Tuning an antibody against a rhodanese-related sulfurtransferase

The target is a rhodanese-related sulfurtransferase from Anaerosporobacter: MTFYGIKYNRMVGDIMCFETISAKALNTYMQSSSYILIDLRDYADYRRGHIPTARSIPYDDLMNNINQLDKGKKYILYCDRGSMSMLMSKELCTLGYSVINIYGGIHAYRGVLER

The starting antibody Fv, with its heavy and light chains each numbered sequentially, is: VH: QVQLPESGPRLVKPSETLSLTCSVSGESIDRIGLYWTWIRQHPGKGLEWIGNILDEDLADYSPSLKTRLTISIDTSKNQFYLRLNSATAADTAVYYCARFIDSLMLDSDNEDDGVVWGQGTTVTVSS VL: DIVMTQSPLSLPVTPGEPASISCRSSQSLLYYSRFNLLDWYLQKPGQSPQLLIYLVSNRASGVPDRFSGSGSGTYFTLKISRVEAEDVGVYYCMQDLNGRRTFGQGTKVEIK

The two are predicted to dock like this:
């Protein structure tokens, strides 16, 4: 079981309301449903290369405008290594959004990047 | 409790390959978000990060060692490995394996530190 | 890569005295404008290193209140308010900003 999508041993008692997936599983998830992929890195990093179809919404911009997301949509979040996207996933999930985190972030992604 | 004993030959001849095994007990090496890490310490010197591996396809290496270094993982044996080709006397050191977690995931109220070190093994590269 | 520079490299102290160790990074360790990814480790004589402070100022489990950390950006400080004999060893700062961890040179704290 994954740490970020399921309770870690040291987090006994807490139930995480979001799923964490590997970068290898991303294409399968994107094909199985209408997910919106969000890149939480800054825009400069996004322009240097991002996962295909990702929208650029840097972490602070998303946090400051969290109510502008459509609760009827499903989101997949990533950052550079998965830590900040885990924190954002927890925040959004607590507010009732449907979210998935990519562990390891773009560092773990092996596919072709868009610019 | 998670333990990370290092094993392998303690004496390596120059030009040969330095090979070490880290055996992980107390948890599955196949957990997400863990950095299975090699760090070395030359005699009388400080700590030097060598590299780490998250899964079989995702390893990162110190730039100074990258051309000679391979880190690999075998989830079925719950082990990860260090292979350093073309050893020289400058590779003589204590080698530690360690399990790191992203510091943002640490929690001071838990008994688990999130970071676990092996006891270290001394490798000497000499004729 | 990010170079970590500690000062002093040797720190003899009398038990009960305060101690202070600085660490400078070659670039800002500020991550997402929120966290400075700077940790402190202690290697006691004959032992493996152990985590002491994480994210600048958070004490790891079991670390006494006499240890405190501060700083931001490129400059960080570890303080021991009253050094005890068990505090001897080599202290290292470490950055974890870009997935390639690097350590300072170490500060050897010893009783004079």
């Amino acid at each position: 079981m994954t740490f970020y999508g399921i309770k870690y041993n040291r987090m006994v008692g807490d139930i995480m309301c979001f799923e964490t997936i590997s970068a290898k599983a991303l294409n399968t998830y994107m094909q199985s449903s209408s997910y919106i992929l969000i890149d939480l890195r800054d825009y400069a990093d996004y322009r240097r290369g991002h996962i295909p179809t990702a929208r650029s919404i840097p972490y602070d911009d998303l946090m400051n405008n969290i109510n502008q997301l459509d609760k009827g949509k499903k989101y997949i979040l990533y950052c550079d290594r998965g830590s900040m996207s885990m924190l954002m996933s927890k925040e959004l999930c607590t507010l009732g959004y449907s979210v998935i985190n990519i562990y390891g972030g773009i560092h773990a992604y092996r596919g072709v990047l868009e610019r | 409790q998670v333990q990370l004993p290092e094993s392998g030959p303690r004496l390596v001849k120059p030009s040969e390959t330095l090979s070490l095994t880290c055996s992980v007990s107390g948890e599955s090496i196949d957990r997400i978000g863990l950095y299975w890490t090699w760090i070395r310490q030359h005699p009388g010197k400080g700590l030097e990060w060598i590299g780490n591996i998250l899964d079989e396809d995702l390893a990162d290496y110190s730039p100074s060692l990258k051309t000679r270094l391979t880190i690999s993982i075998d989830t079925s044996k719950n082990q990860f490995y260090l292979r350093l080709n073309s050893a020289t006397a400058a590779d003589t050191a204590v080698y530690y394996c360690a399990r790191f977690i992203d510091s943002l995931m640490l929690d001071s109220d838990n008994e688990d530190d999130g970071v676990v070190w092996g006891q270290g093994t001394t490798v000497t590269v000499s004729s | 890569d990010i170079v970590m520079t500690q000062s002093p490299l040797s720190l003899p102290v009398t038990p009960g005295e305060p101690a202070s160790i600085s660490c400078r990074s070659s670039q800002s360790l500020l991550y997402y404008s929120r966290f400075n990814l700077l940790d402190w480790y202690l290697q006691k004589p004959g032992q493996s290193p152990q985590l002491l402070i994480y994210l600048v100022s958070n004490r790891a489990s079991g670390v006494p209140d006499r240890f405190s950390g501060s700083g931001s950006g490129t400059y960080f400080t570890l303080k021991i308010s009253r050094v005890e004999a068990e505090d001897v060893g080599v202290y290292y700062c470490m950055q974890d900003l870009n997935g390639r961890r690097t350590f300072g040179q170490g500060t050897k704290v010893e009783i004079k």

All structures and outcomes here are computed predictions, untested by experiment.

The first design makes two mutations in light CDR1, p.Arg34Trp and p.Leu37Glu. Arg34 rests against target Tyr59 and forms a salt bridge with target Asp60, while Leu37 grazes target Arg81. The result is a large predicted loss. No reliable pose emerges, so contacts cannot explain it, though tryptophan could not keep the salt bridge. The starting sequence remains the template, the best design so far, on which new mutations are made.

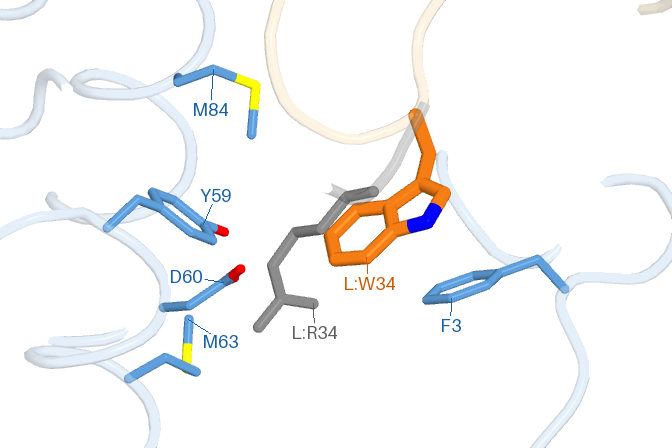
Light p.Arg34Trp, with the old side chain in gray, the new one in orange, and target residues including Tyr59 and Asp60 in blue. The close-ups each come from a single predicted structure, whose polar contacts are dashed; the description keeps to bonds found in a majority of the models.

Next comes p.Gly99Tyr in light CDR3, where glycine only brushes target Arg81. This is predicted to boost binding, and it becomes the template. The tyrosine lies against target Arg81 and His107 and hydrogen bonds to the backbone of target Asp80. Its ring probably fills space that glycine leaves empty.

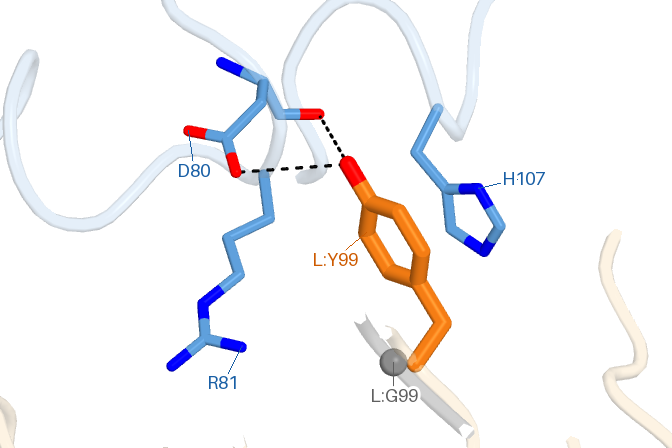
Light p.Gly99Tyr beside target Asp80, Arg81 and His107.

Heavy p.Leu104Ile is paired with light p.Ser33Lys. Leu104, in heavy CDR3, sits against target Ser83, and Ser33, in light CDR1, has no lasting contact. The pair is computed to be favorable, and both are kept. Ile104 meets target Leu87, while Lys33 just reaches target Asp60. A better hydrophobic fit or a weak charge attraction could be responsible.

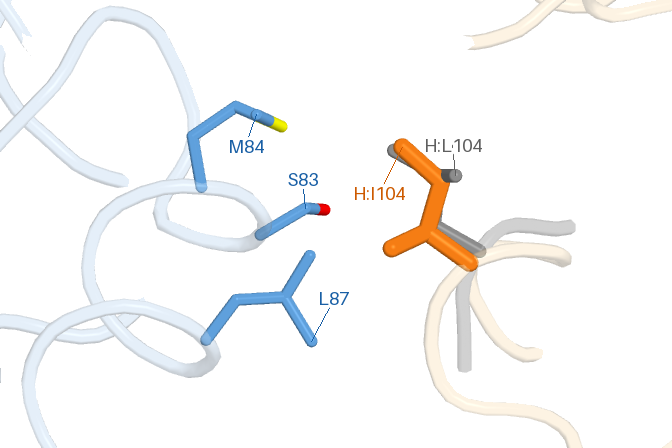
Heavy p.Leu104Ile with target Ser83, Met84 and Leu87.

The next design combines heavy p.Leu54Tyr and light p.Tyr32Val. Leu54, in heavy CDR2, touches target Tyr103. Light Tyr32 packs against the target's Tyr59 and Met84 and hydrogen bonds to its Asp80. This gives a predicted loss, so the template stands. In a shifted pose, heavy Tyr54 still meets target Tyr103, but light Val32 retains only target Met84. Valine's short reach and missing hydroxyl are a plausible cause, though the heavy mutation may contribute.

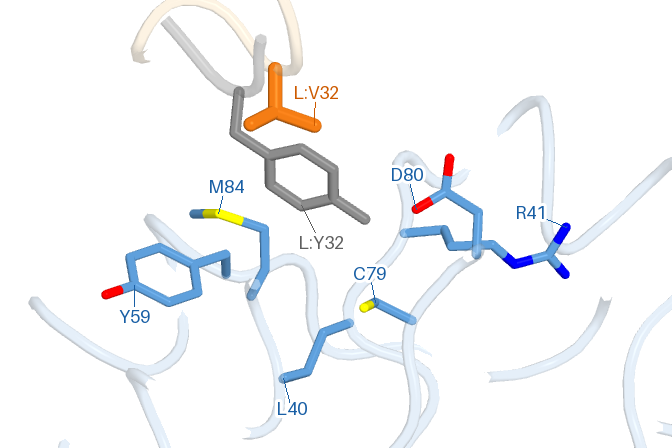
Light p.Tyr32Val among target residues including Tyr59, Asp80 and Met84.

Heavy p.Met105Asp comes with the reversion light p.Tyr99Gly. Met105 lies against target Ser83 and Met86, and Tyr99 engages target Asp80, Arg81 and His107. Together the mutations are predicted to diminish binding, and neither is kept. The pose moves, and both new residues make only glancing contact. A carboxylate probably suits the surface around target Met86 poorly, but removing the tyrosine could also account for the result.

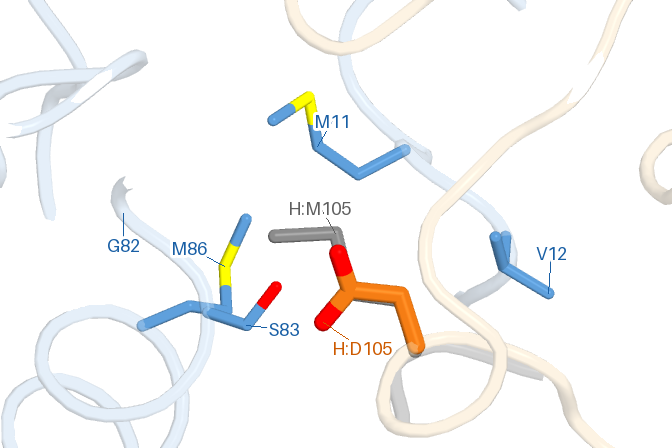
Heavy p.Met105Asp near target Met11, Ser83 and Met86.

Two light chain tyrosines change in p.Tyr31Leu and p.Tyr99Ser. Tyr31 hydrogen bonds to target Asp80 and packs against it and target Met84, while Tyr99 bonds to that aspartate's backbone. The design is computed to be strongly unfavorable and is dropped. Leu31 has no stable contact, and Ser99 only skims target Arg81 and His107. As the pose shifts, light Tyr32 also loses its bond to target Asp80, suggesting that the tyrosines work as a network.

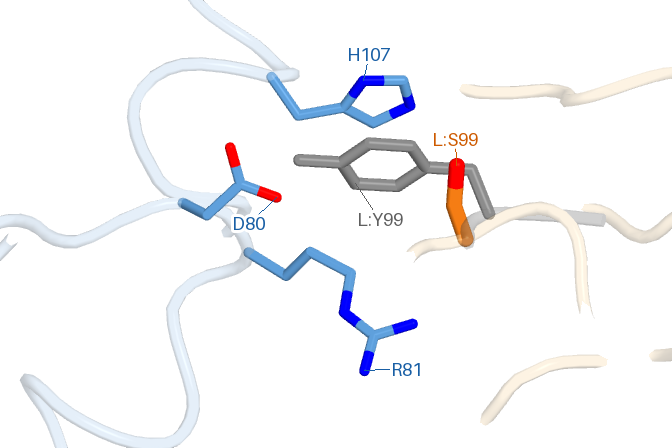
Light p.Tyr99Ser with target Asp80, Arg81 and His107.

The heavy chain then takes p.Leu54Met and p.Met105Leu. Leu54 contacts target Tyr103, and Met105 contacts target Ser83 and Met86. A predicted gain makes this the new template. Met54 has no steady partner, but Leu105 keeps the methionine's contacts and adds target Leu87. Light Tyr32 also gains packing and a hydrogen bond to the backbone at target Asp80. Branched leucine may fit the target helix more snugly, although neither mutation is tested alone.

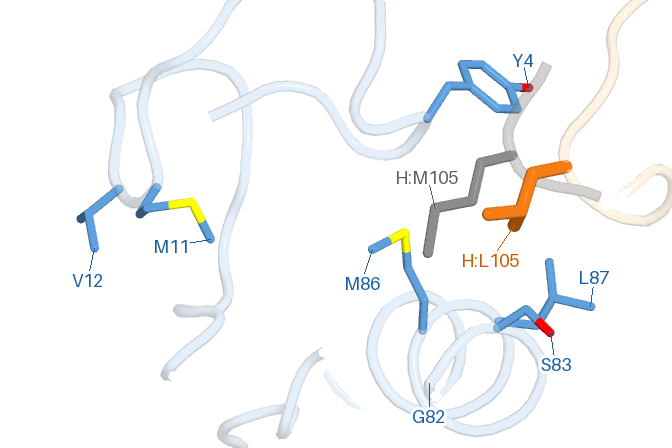
Heavy p.Met105Leu with target residues including Ser83, Met86 and Leu87.

Heavy p.Ile104Asp is tried with light p.Arg34Tyr. Ile104 now covers target Ser83, Met84 and Leu87, and Arg34 still holds target Tyr59 and Asp60. The predicted loss is large, and the template is unchanged. Asp104 forms a salt bridge with target Arg81 and a hydrogen bond with target Ser83, while Tyr34 touches the arginine's partners without its charge. The pose shifts, breaking hydrogen bonds from heavy Asp102 to target Ser83 and from light Tyr32 to target Asp80. The new polar contacts apparently cannot repay the lost packing and bonds.

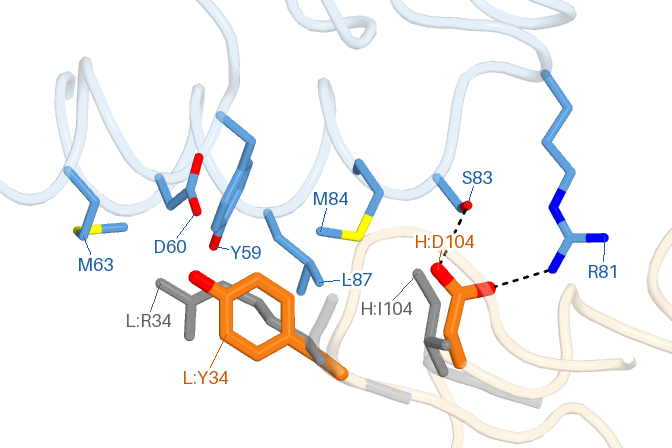
Light p.Arg34Tyr and heavy p.Ile104Asp with target Tyr59, Asp60, Arg81, Ser83, Met84 and Leu87.

Further along heavy CDR3 come p.Asn110Thr and p.Asp113Trp. Asn110 has no regular contact, and Asp113 leans on target Ile6. Predicted binding is about the same, and neither mutation is adopted. Neither new residue settles on the target, so this stretch probably contributes little.

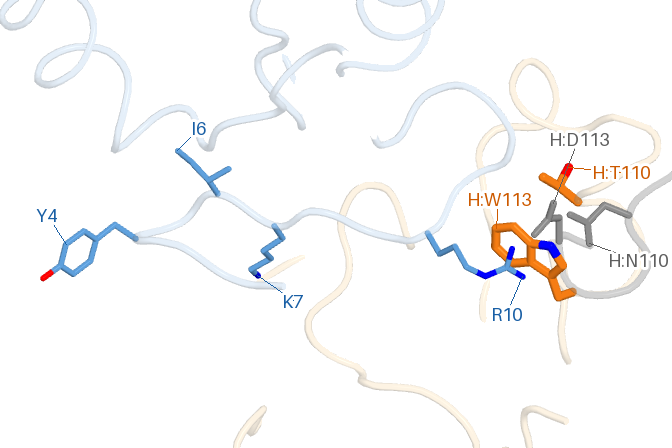
Heavy p.Asn110Thr and p.Asp113Trp with target Tyr4, Ile6, Lys7 and Arg10.

In light CDR1, p.Tyr31Asp and p.Arg34Val replace the tyrosine that hydrogen bonds to target Asp80 and the arginine that pairs with target Asp60. They are predicted to diminish binding sharply and are discarded. Asp31 puts a negative charge close to target Asp80, and Val34 keeps only target Tyr59. The pose moves, and light Tyr99 loses its hydrogen bond. Repulsion and a missing salt bridge likely both matter.

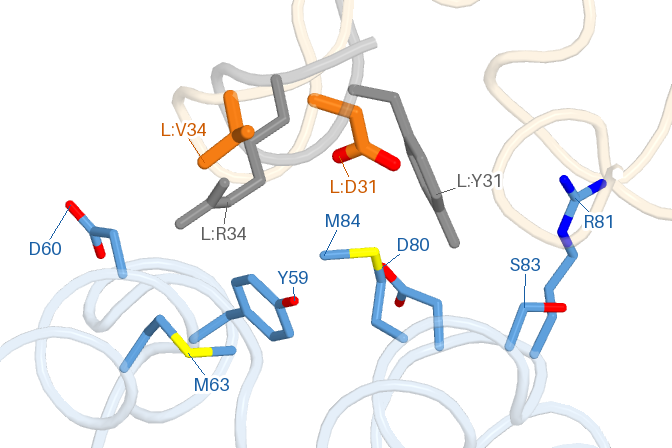
Light p.Tyr31Asp and p.Arg34Val near target Tyr59, Asp60, Asp80 and Met84.

Heavy p.Asp30Asn removes the charge from a CDR1 residue with no consistent target contact. It is computed to be roughly neutral, and the template stays. Asn30 hydrogen bonds to target Lys7 in an altered pose, but that bond seems to bring no net benefit.

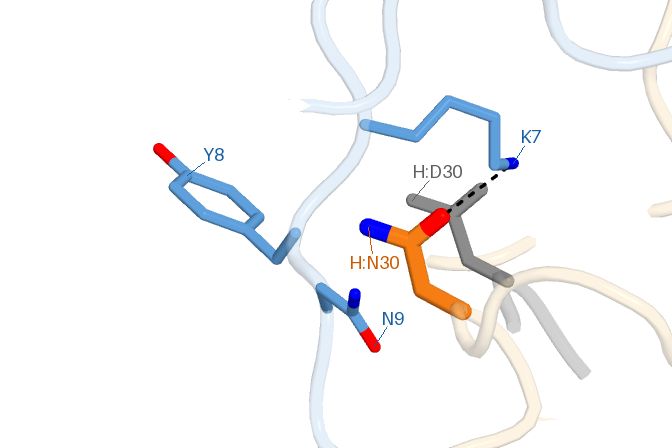
Heavy p.Asp30Asn beside target Lys7, Tyr8 and Asn9.

The same heavy p.Asp30Asn is then joined by light p.Tyr99Gly, removing the side chain that meets target Asp80, Arg81 and His107. The prediction hardly changes, and the template keeps both its residues. Asn30 brushes target Phe3, and Gly99 scarcely reaches target Arg81. The contacts do not explain why a tyrosine that helped earlier is dispensable here. Its value may depend on the surrounding mutations.

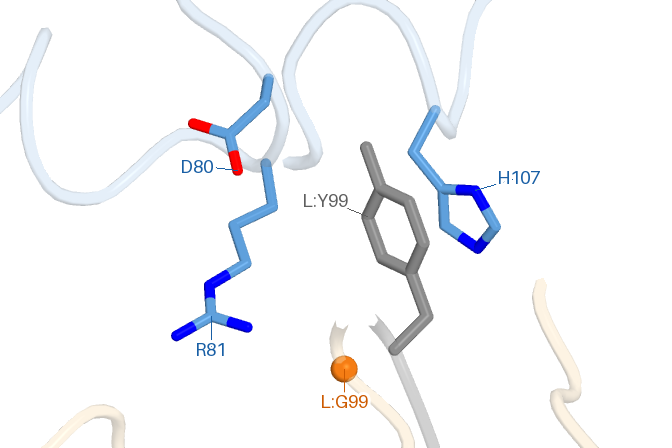
Light p.Tyr99Gly with target Asp80, Arg81 and His107.

Another design pairs light p.Tyr99Gly with heavy p.Ile104Arg, replacing both that tyrosine and the isoleucine on target Ser83, Met84 and Leu87. It brings a large predicted loss and is set aside. Arg104 retains only target Met84, and Gly99 again grazes target Arg81. In the shifted pose, heavy Asp102 loses its salt bridge to target Arg81, and light Tyr31 lets go of target Asp80. Since the glycine is tolerated in the previous design, the likelier cause is a long, charged arginine on a largely hydrophobic patch.

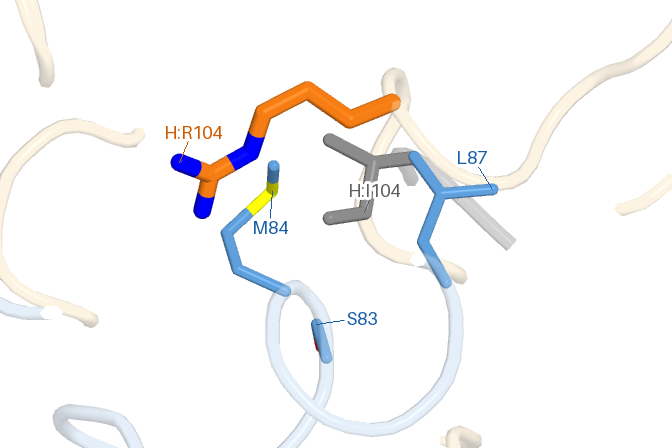
Heavy p.Ile104Arg beside target Ser83, Met84 and Leu87.

Heavy p.Arg31Ser shortens a CDR1 residue that lies along target Ile6 and Lys7 and hydrogen bonds to the former's backbone. Computed binding stays about level, and the template keeps arginine. Ser31 only skims target Lys7, but the pose adjusts and heavy Met54 picks up target Tyr103, which may compensate.

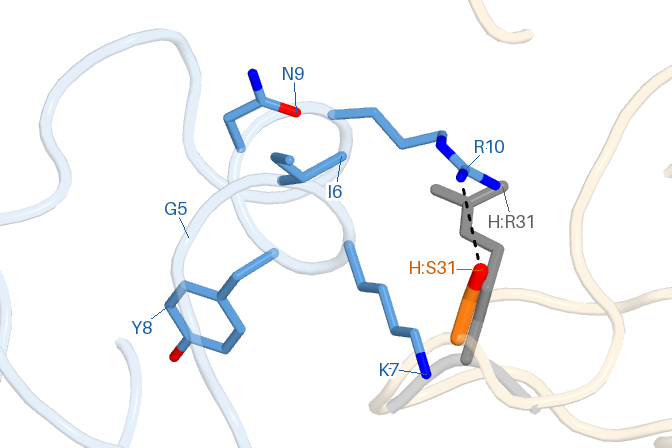
Heavy p.Arg31Ser with the target loop from Gly5 to Arg10.

Next door, heavy p.Ile32Phe enlarges a residue resting on target Thr20 and Tyr103. No clear predicted gain or loss follows, so it is not carried forward. Phe32 keeps both partners and adds target Ile6 and Lys7, while heavy Asp30 forms a salt bridge with that lysine. Extra contact with this target loop appears to be worth little.

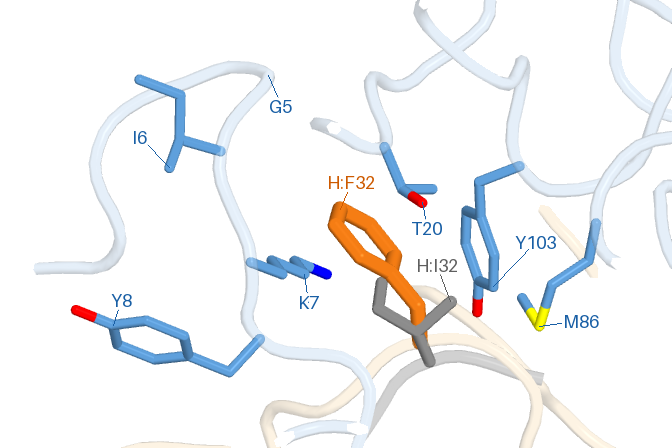
Heavy p.Ile32Phe among target residues including Ile6, Lys7, Thr20 and Tyr103.

Heavy p.Asp30Asn returns alongside light p.Asp96Gln. Asp30 has no steady partner, whereas Asp96, in light CDR3, holds target Arg81 through a salt bridge and a backbone hydrogen bond. The pair is computed to be about neutral, leaving the template in place. Asn30 makes no lasting contact, and Gln96 keeps only the backbone bond. Heavy Asp102, which also pairs with target Arg81, may supply enough negative charge.

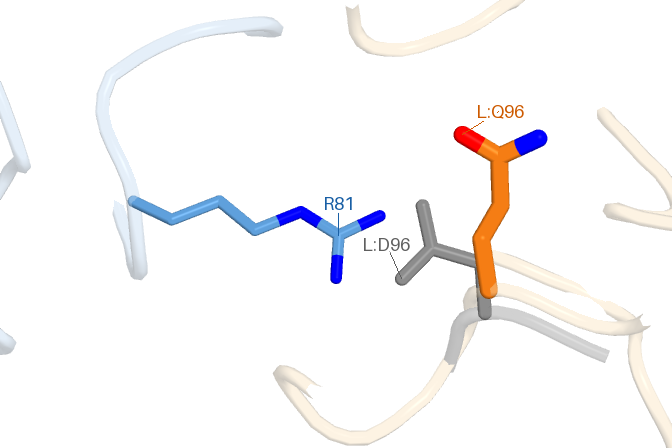
Light p.Asp96Gln beside target Arg81.

The best design overall carries heavy p.Leu54Met, p.Leu104Ile and p.Met105Leu with light p.Ser33Lys and p.Gly99Tyr. It shows a large predicted gain over the start, with a confidently modelled interface.

Its sequence is: VH: QVQLPESGPRLVKPSETLSLTCSVSGESIDRIGLYWTWIRQHPGKGLEWIGNIMDEDLADYSPSLKTRLTISIDTSKNQFYLRLNSATAADTAVYYCARFIDSILLDSDNEDDGVVWGQGTTVTVSS VL: DIVMTQSPLSLPVTPGEPASISCRSSQSLLYYKRFNLLDWYLQKPGQSPQLLIYLVSNRASGVPDRFSGSGSGTYFTLKISRVEAEDVGVYYCMQDLNYRRTFGQGTKVEIK

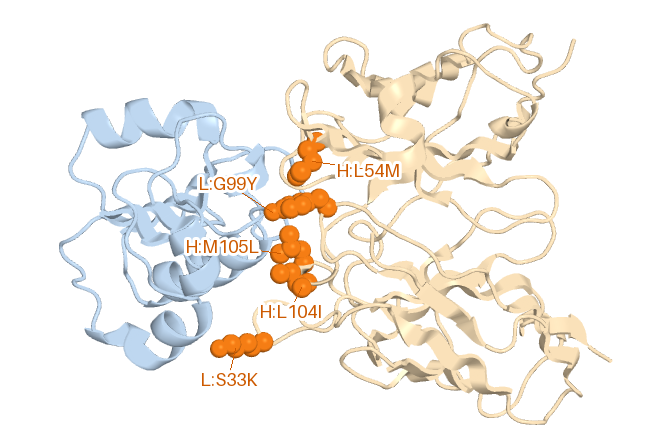
The whole final complex, with the target in pale blue, the binder in pale orange and side chains that differ from the start as orange spheres.

Against this target, the predictions favor branched hydrophobic side chains at heavy 104 and 105, covering the target helix from Ser83 to Leu87. They also favor tyrosines at light 31 and 32, which hydrogen bond to target Asp80 and pack against target Met84. Tyrosine at light 99 helps in one setting and is dispensable in another. Around this core, the favored design pairs light Arg34 with target Asp60, heavy Asp102 with target Arg81, and heavy Asp57 with target Lys24, though the latter two positions are never varied.

Changes facing the target loop around Ile6 and Lys7 make little predicted difference. The things to avoid are charge at heavy 104, an acid at heavy 105 or light 31, nonaromatic replacements at light 31 and 32, and removal of light Arg34. Each of these warnings is inferred from paired mutations, but together they point to a binder that keeps hydrophobic packing on the helix and its hydrogen bonds to target Asp80 intact.